The binder covers a surface of β-strands and adjoining loops on a dirigent protein from Paraburkholderia, where hydrophobic side chains lie among polar and charged ones. It is an 80-residue minibinder that meets this surface with two helices. All structures and outcomes here are computed, not measured, and real binding may differ.

Target sequence: MNQTSSAQERGKIFYEVSGENSKYTLLHLLDVEDTPGHSLALYELHRTFPKGALMFAGVSATEQWLRGTVDTVDGNGTVIGYGFYNLENGYKIFGRFDGISQSATGQSPDVRTVIGSTVLTGGTGKMRGIRGILHFVTNTDVSKSLNESKCEGEYWMEKE

Starting binder, the first parent sequence: KSEVDIVLEFPQQYYNVLKAALEEKTPPLPRILRKARIEKAYVEQFEKDNPDATPEQKATIQKLKKLFTDLIAETEKAMS

Predicted complex (target, then binder):
């Protein structure tokens, strides 16, 4: 069973975050050396949101932390990880994400588009029952440590 | 550009990335299939949620539904 029925009120999410507000705080790359261009990466990313740009149940999110792994050959592969939003009132909202990374033909393998989803899995305080599904498109340039993203989706409250 | 048009850009970008991923030497077929199925369902729900969409927006929705239907079939064939 994936979700409860439509009797619940659903909140809607849409946000964009520029490279200035989406910074790698850790980005370690390892060449696997079994196939040319096979890279494994561990990263930590910090995003900030101006007041009102991202709201959950009437409360502004101030920042997001993401921690993930990337497994690619020439920029093509998979991304998985975990993250959370910090809200201005001190609550957190947790998520798990997975995505598919692709580097466009004719571009550096460092220039990638990652598409995927984030499942909101709960939170702290009054956000403990939050659930949701978010869809993201993230553009990266690994050579420049550049990360920018747009995201849309829905959330709702479930009983714990 | 309306909010409907903006949201409809997401599944188009998803299709483009998934199609490219399917053409790789070692595509991650189960992950492609799962995301294509999820995105098809998302487009179908979006259609239901927007009965007042313009004729152009409705045509885009039908195009996206067909793109994901074809992508699912292609991915399933590659898995067999």

## Round 1: Y42F

Flagging Y42F in helix 2: predicted binding is probably indistinguishable from the parent's. Phenylalanine keeps the packing against target His135 and Glu152 but loses the hydrogen bond to Glu152, so the hydroxyl seems dispensable. The parent sequence stays.

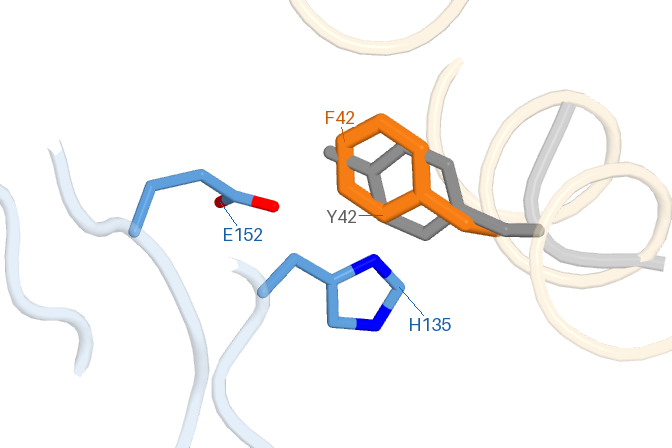
Y42F, with the old side chain gray, the new one orange, and target His135 and Glu152 blue. Throughout, dashed lines are the polar contacts of just the one model drawn; the text counts only contacts that most of the models share.

## Round 2: Y14S

With Y14S in helix 1, the binder is expected to bind less strongly. Tyrosine spans target Ile115, Gly116 and His135 through Val137, making two backbone hydrogen bonds. Serine reaches only Ile115, probably leaving that patch underfilled, and is not kept.

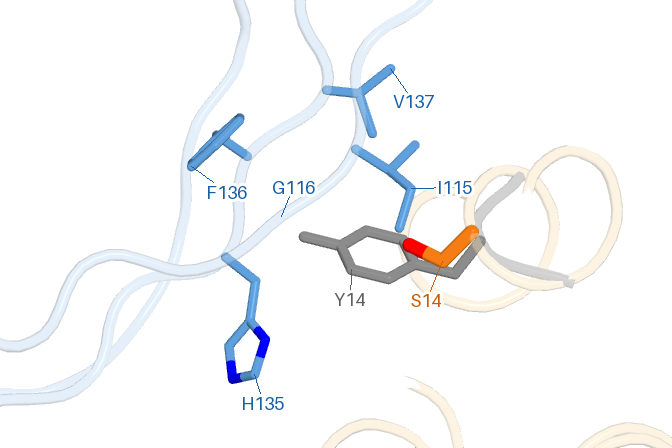
Y14S beside target Ile115, Gly116 and Phe136.

## Round 3: F10S, Q13I, Y14W, E39N

Binding after F10S, Q13I, Y14W and E39N is predicted to be far worse than the parent's. The original residues all contact target His135 or Val137. The variant cannot be placed reliably, so no single substitution can be blamed.

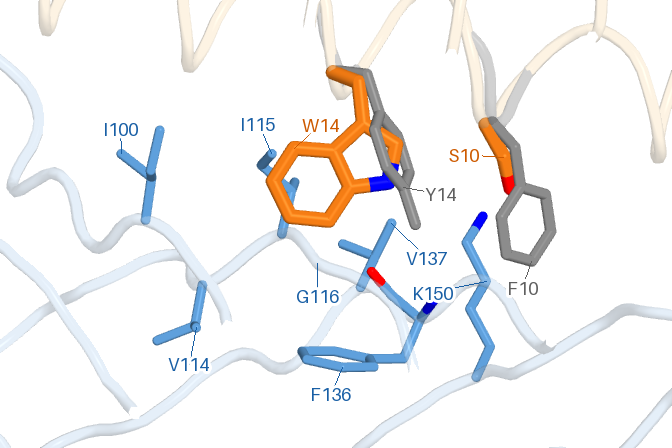
Y14W and F10S overlaid on the parent's pose, near target Ile115, Val137 and Lys150.

## Round 4: R31L

As a result of R31L in helix 2, predicted affinity is gained. Leucine gives up a salt bridge to target Asp98 but still rests on Thr78 and Ile100, which may prefer a compact nonpolar neighbor. R31L enters the parent sequence.

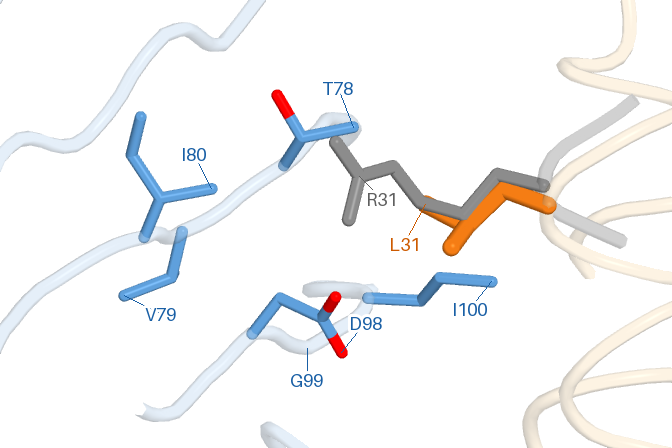
R31L beside target Thr78, Asp98 and Ile100.

## Round 5: P11F

Flagging P11F: modelled binding is probably tighter than the parent's. Neither residue steadily touches the target, so direct contacts do not explain this. Removing proline may regularize helix 1, where binder Val7 now reaches target Glu152. P11F is carried forward.

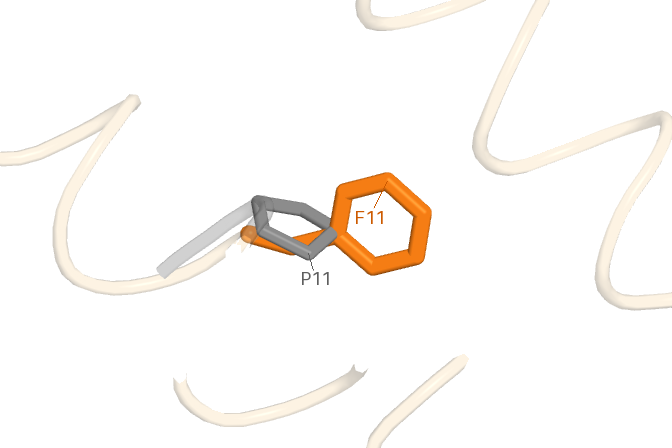
P11F, with no target residue close enough to draw.

## Round 6: V7Y, L31H

If the binder takes V7Y and L31H, it is expected to bind far less strongly. Tyr7 adds contact with target Phe14, while His31 loses target Thr78 and only grazes Ile100. A polar ring may suit that patch poorly, though the two effects are not separated. Both are dropped.

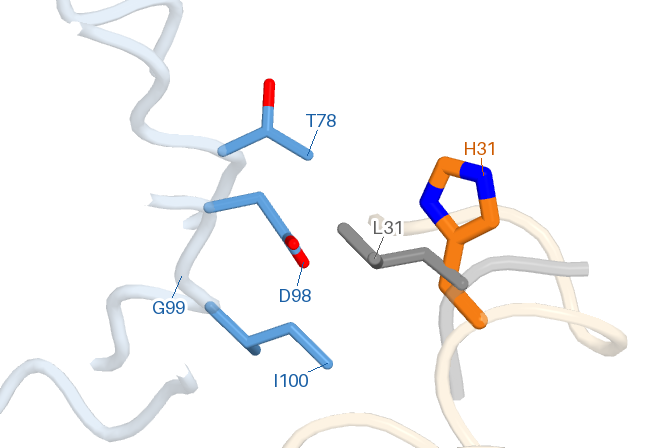
L31H beside target Thr78 and Ile100.

## Round 7: Y14A, K35H

After Y14A and K35H, computed binding is worse than the parent's. Alanine loses the backbone hydrogen bond to target Gly116. Histidine trades lysine's salt bridge with target Asp98 for a hydrogen bond and broader packing. Either could carry the cost, and the parent sequence stays.

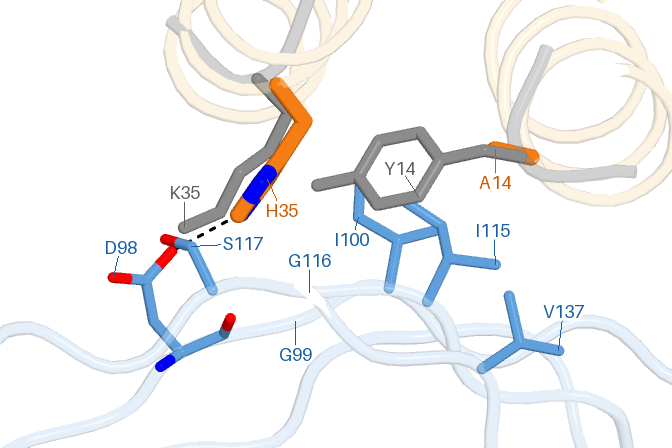
K35H and Y14A near target Asp98, Ile115 and Gly116.

## Round 8: Y42F

As a result of Y42F on the current parent, predicted affinity rises. The ring leaves target Glu152 and settles against Ile133, Leu134 and Gly153, still touching His135. Since round 1 was neutral, the benefit apparently depends on the substitutions adopted in between. Y42F is kept.

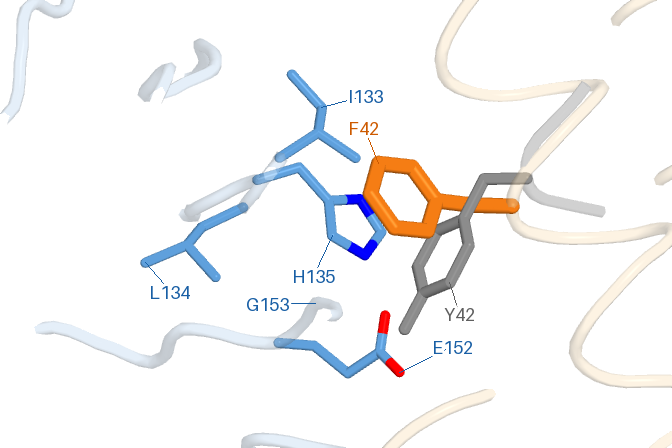
Y42F among target Ile133, His135 and Glu152.

## Round 9: R34K, K35H

Flagging R34K with K35H: the prediction is for tighter binding. Lys34 preserves the salt bridge to target Asp98. His35 hydrogen-bonds to that aspartate and adds packing against target Ile115 and Ser117, a plausible but unisolated source of the gain. Both join the parent sequence.

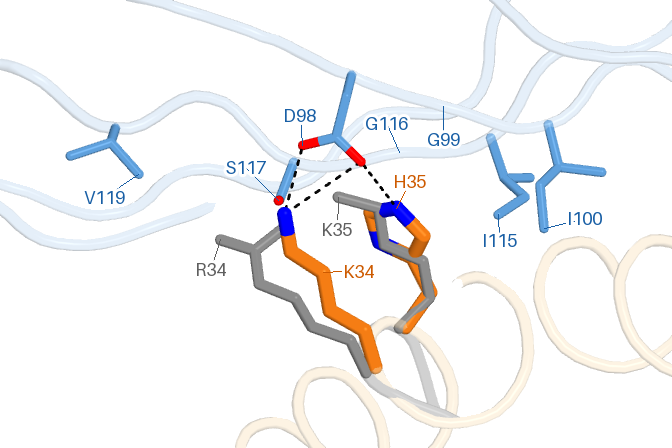
K35H and R34K near target Asp98, Ile115 and Ser117.

## Round 10: I32Y, F42Q

Given I32Y and F42Q, the binder is expected to hold the target far less strongly. Tyr32 leans more fully on target Ile100, while Gln42 hydrogen-bonds to target His135 but loses Gly153. Added bulk at binder position 32 or the lost ring at 42 may unsettle helix 2. Neither is kept.

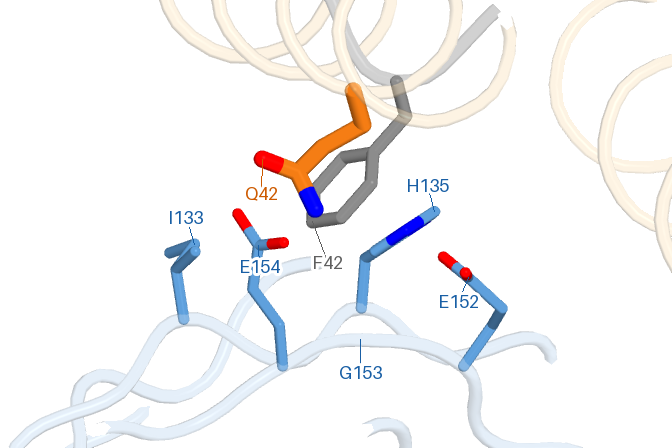
F42Q beside target Ile133, His135 and Gly153.

## Round 11: Y14A

Binding after Y14A alone is predicted to be on par with the parent's. Alanine gives up most of the packing and the hydrogen bond to target Gly116. New contacts elsewhere, including binder Glu3 against target Phe14, may compensate. The parent keeps Tyr14, although its ring appears unnecessary in this background.

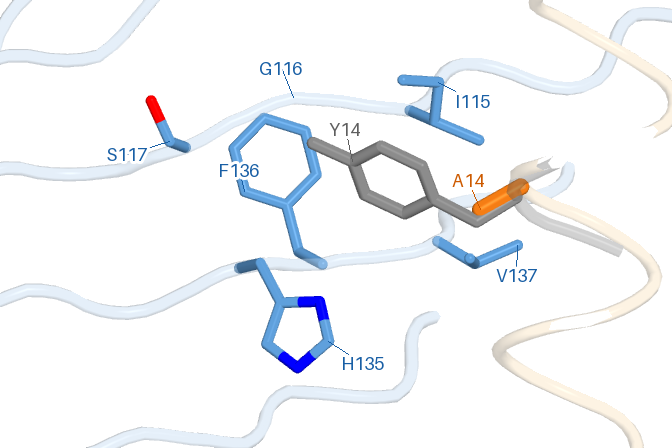
Y14A beside target Ile115, Gly116 and Val137.

## Round 12: F10Y, A20T, P28Y, K34R

With F10Y, A20T, P28Y and K34R, much predicted affinity is lost. Tyr10 hydrogen-bonds to target Glu16 but leaves His135 and Phe136, and Thr20 only brushes target Gln102. These losses may outweigh Tyr28's new packing around target Thr78, while Arg34 retains the salt bridge. The set is dropped.

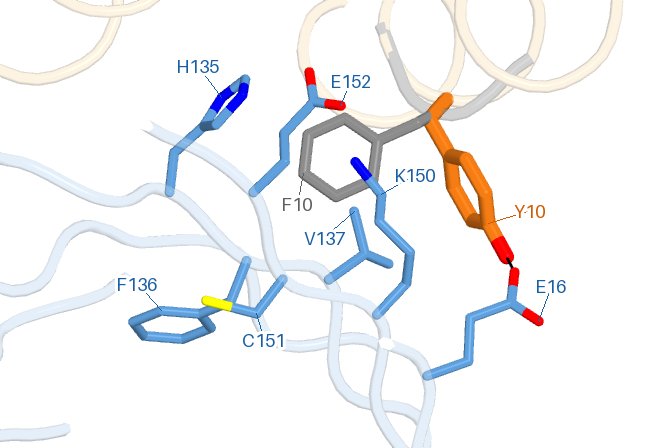
F10Y near target Glu16, His135 and Lys150.

## Round 13: K34I, H35N

Flagging K34I and H35N: modelled binding is probably looser than the parent's. Isoleucine cannot form the salt bridge to target Asp98. Asparagine hydrogen-bonds to target Asp98 and Ser117 but lacks histidine's packing. Either loss could matter, and the parent stays.

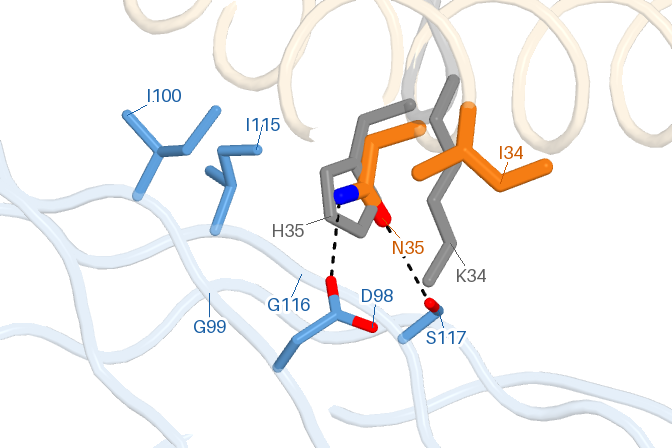
H35N and K34I near target Asp98 and Ser117.

## Round 14: A20Q, A21L, E24Y, H35N

If A20Q, A21L, E24Y and H35N are made together, far weaker binding is expected. Leu21 adds contact with target Ile100, and Tyr24 bonds to the backbone of target Ser103, but Gln20 and Asn35 scarcely reach the surface. Extra bulk near the end of helix 1 may disturb the fit. None is kept.

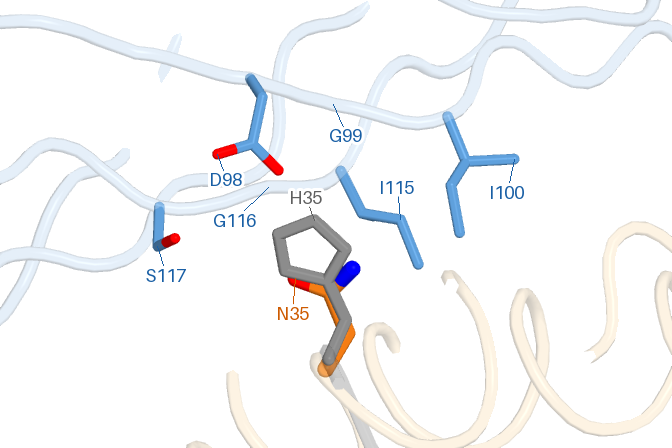
H35N beside target Asp98, Ile100 and Ser117.

## Round 15: E39Y

Binding after E39Y is computed to be far worse than the parent's. Tyrosine reaches target Ile115 and the Gly116 backbone but forfeits glutamate's hydrogen bond to His135. Binder Phe10 and Phe11 also lose that histidine, suggesting that the large ring disrupts its neighbors. Glu39 stays.

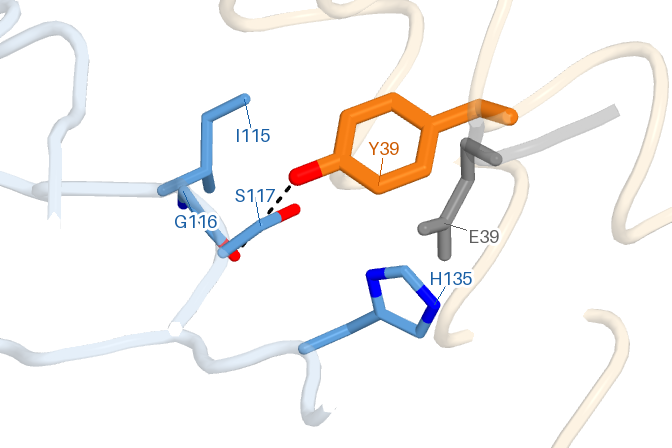
E39Y beside target Ile115, Gly116 and His135.

## Round 16: A21Q, H35T

As a result of A21Q and H35T, predicted affinity falls steeply. In the parent, Ala21 sits against target Gln102 and His35 bonds to target Asp98. No dependable pose emerges for the variant, leaving the cause unresolved, and both are dropped.

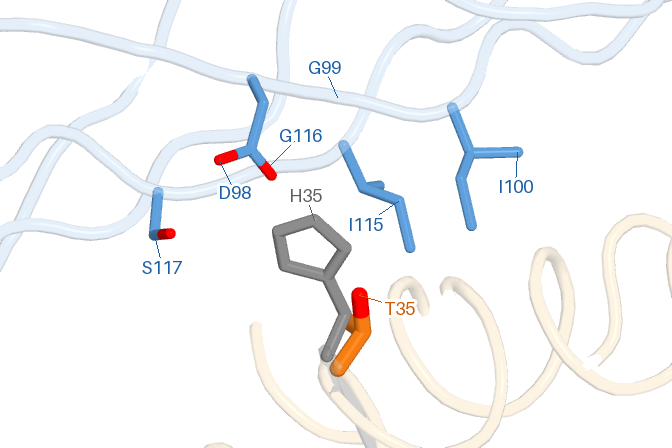
H35T near target Asp98, Ile115 and Ser117.

## Round 17: H35R

Flagging H35R: predicted binding is far looser than the parent's. Arginine forms a salt bridge with target Asp98, but binder Lys34 loses its own and the pose shifts. The long side chain probably fits this spot less well than histidine, which is retained.

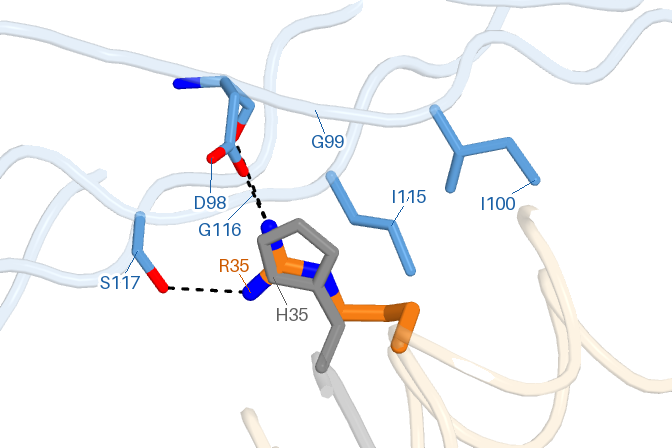
H35R beside target Asp98, Gly116 and Ser117.

## Round 18: Q45E

With Q45E in helix 2, the binder is expected to bind about as strongly. Glutamine only skims target Lys12 and Glu154. Glutamate pairs with the lysine but sits near the like-charged Glu154, so attraction and repulsion may cancel. The parent sequence stays.

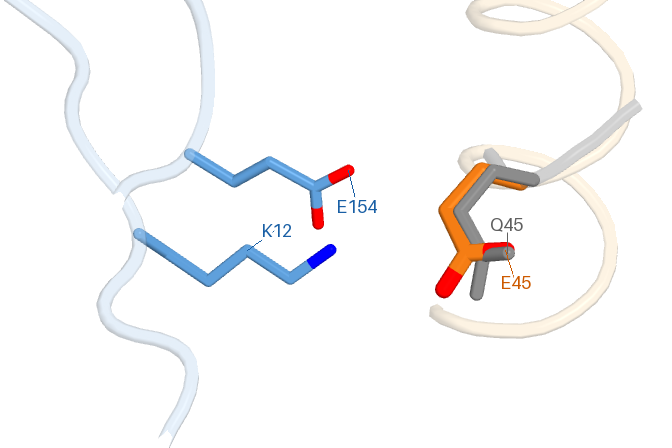
Q45E near target Lys12 and Glu154.

## Round 19: F10M, Y14A, A20Q, I38E

Binding after F10M, Y14A, A20Q and I38E is predicted to be better than the parent's. Flexible Met10 keeps phenylalanine's contacts and adds target Cys151 and Glu152, while Ala14 retains only target Ile115. Gln20 hydrogen-bonds to target Gln102 and the Ser103 backbone. Glu38 exchanges packing on target Ile133 for a hydrogen bond to Ser117. Wider packing and new polar contacts may both help, but their shares are unknown. All four are kept.

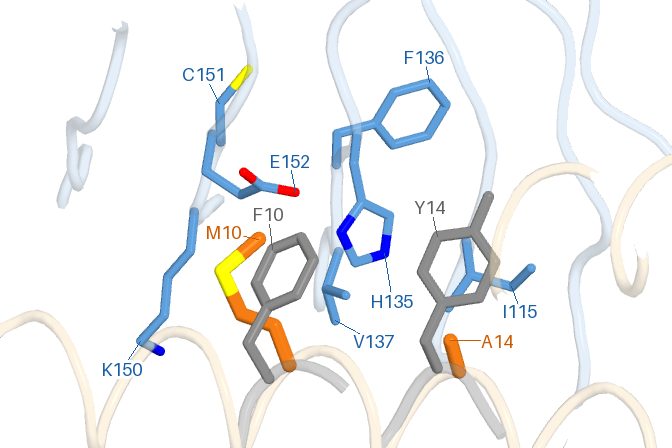
F10M and Y14A near target Ile115, His135 and Glu152.

## The resulting design

The round 19 variant is the best overall, with predicted binding far better than the start's and a confidently modelled interface.

Final sequence: KSEVDIVLEMFQQAYNVLKQALEEKTPPLPLILKHAREEKAFVEQFEKDNPDATPEQKATIQKLKKLFTDLIAETEKAMS

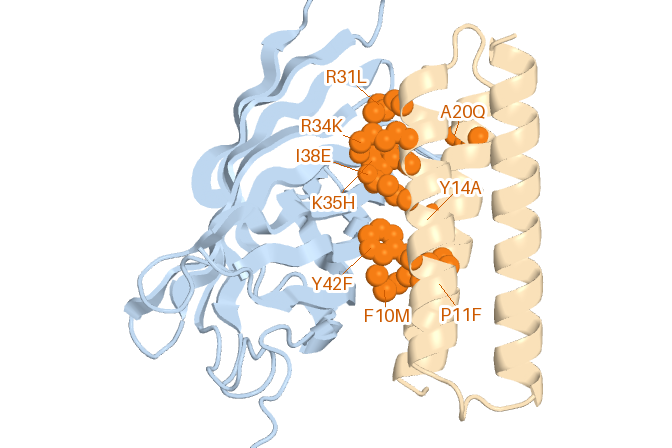
The final complex, with the target pale blue, the binder pale orange, and side chains that differ from the start as orange spheres.

## What the predictions favor

On binder helix 1, the predictions favor a sizeable nonpolar residue at position 10, methionine or phenylalanine, lying across the target strands that carry His135 and Lys150. Phenylalanine is preferred to proline at position 11. Position 14 can be alanine in later backgrounds, although shrinking it accompanies earlier losses. Farther along, Val17 covers target Ile115 and Gln20 bonds to target Gln102.

On binder helix 2, they favor leucine at 31 against target Thr78 and Ile100, and lysine at 34 with histidine at 35 around target Asp98. Glutamate at 39 supplies a hydrogen bond to target His135, and phenylalanine at 42 covers the neighboring patch at Ile133.

The clearest things to avoid in the binder are arginine at 35, tyrosine at 39 and serine at 14, each unfavorable as a single substitution. More polar residues at 10, histidine at 31, glutamine at 42 and larger residues at 21 are suspect only from combinations. An added hydrogen bond or salt bridge does not ensure better predicted binding, especially when the surrounding packing is lost.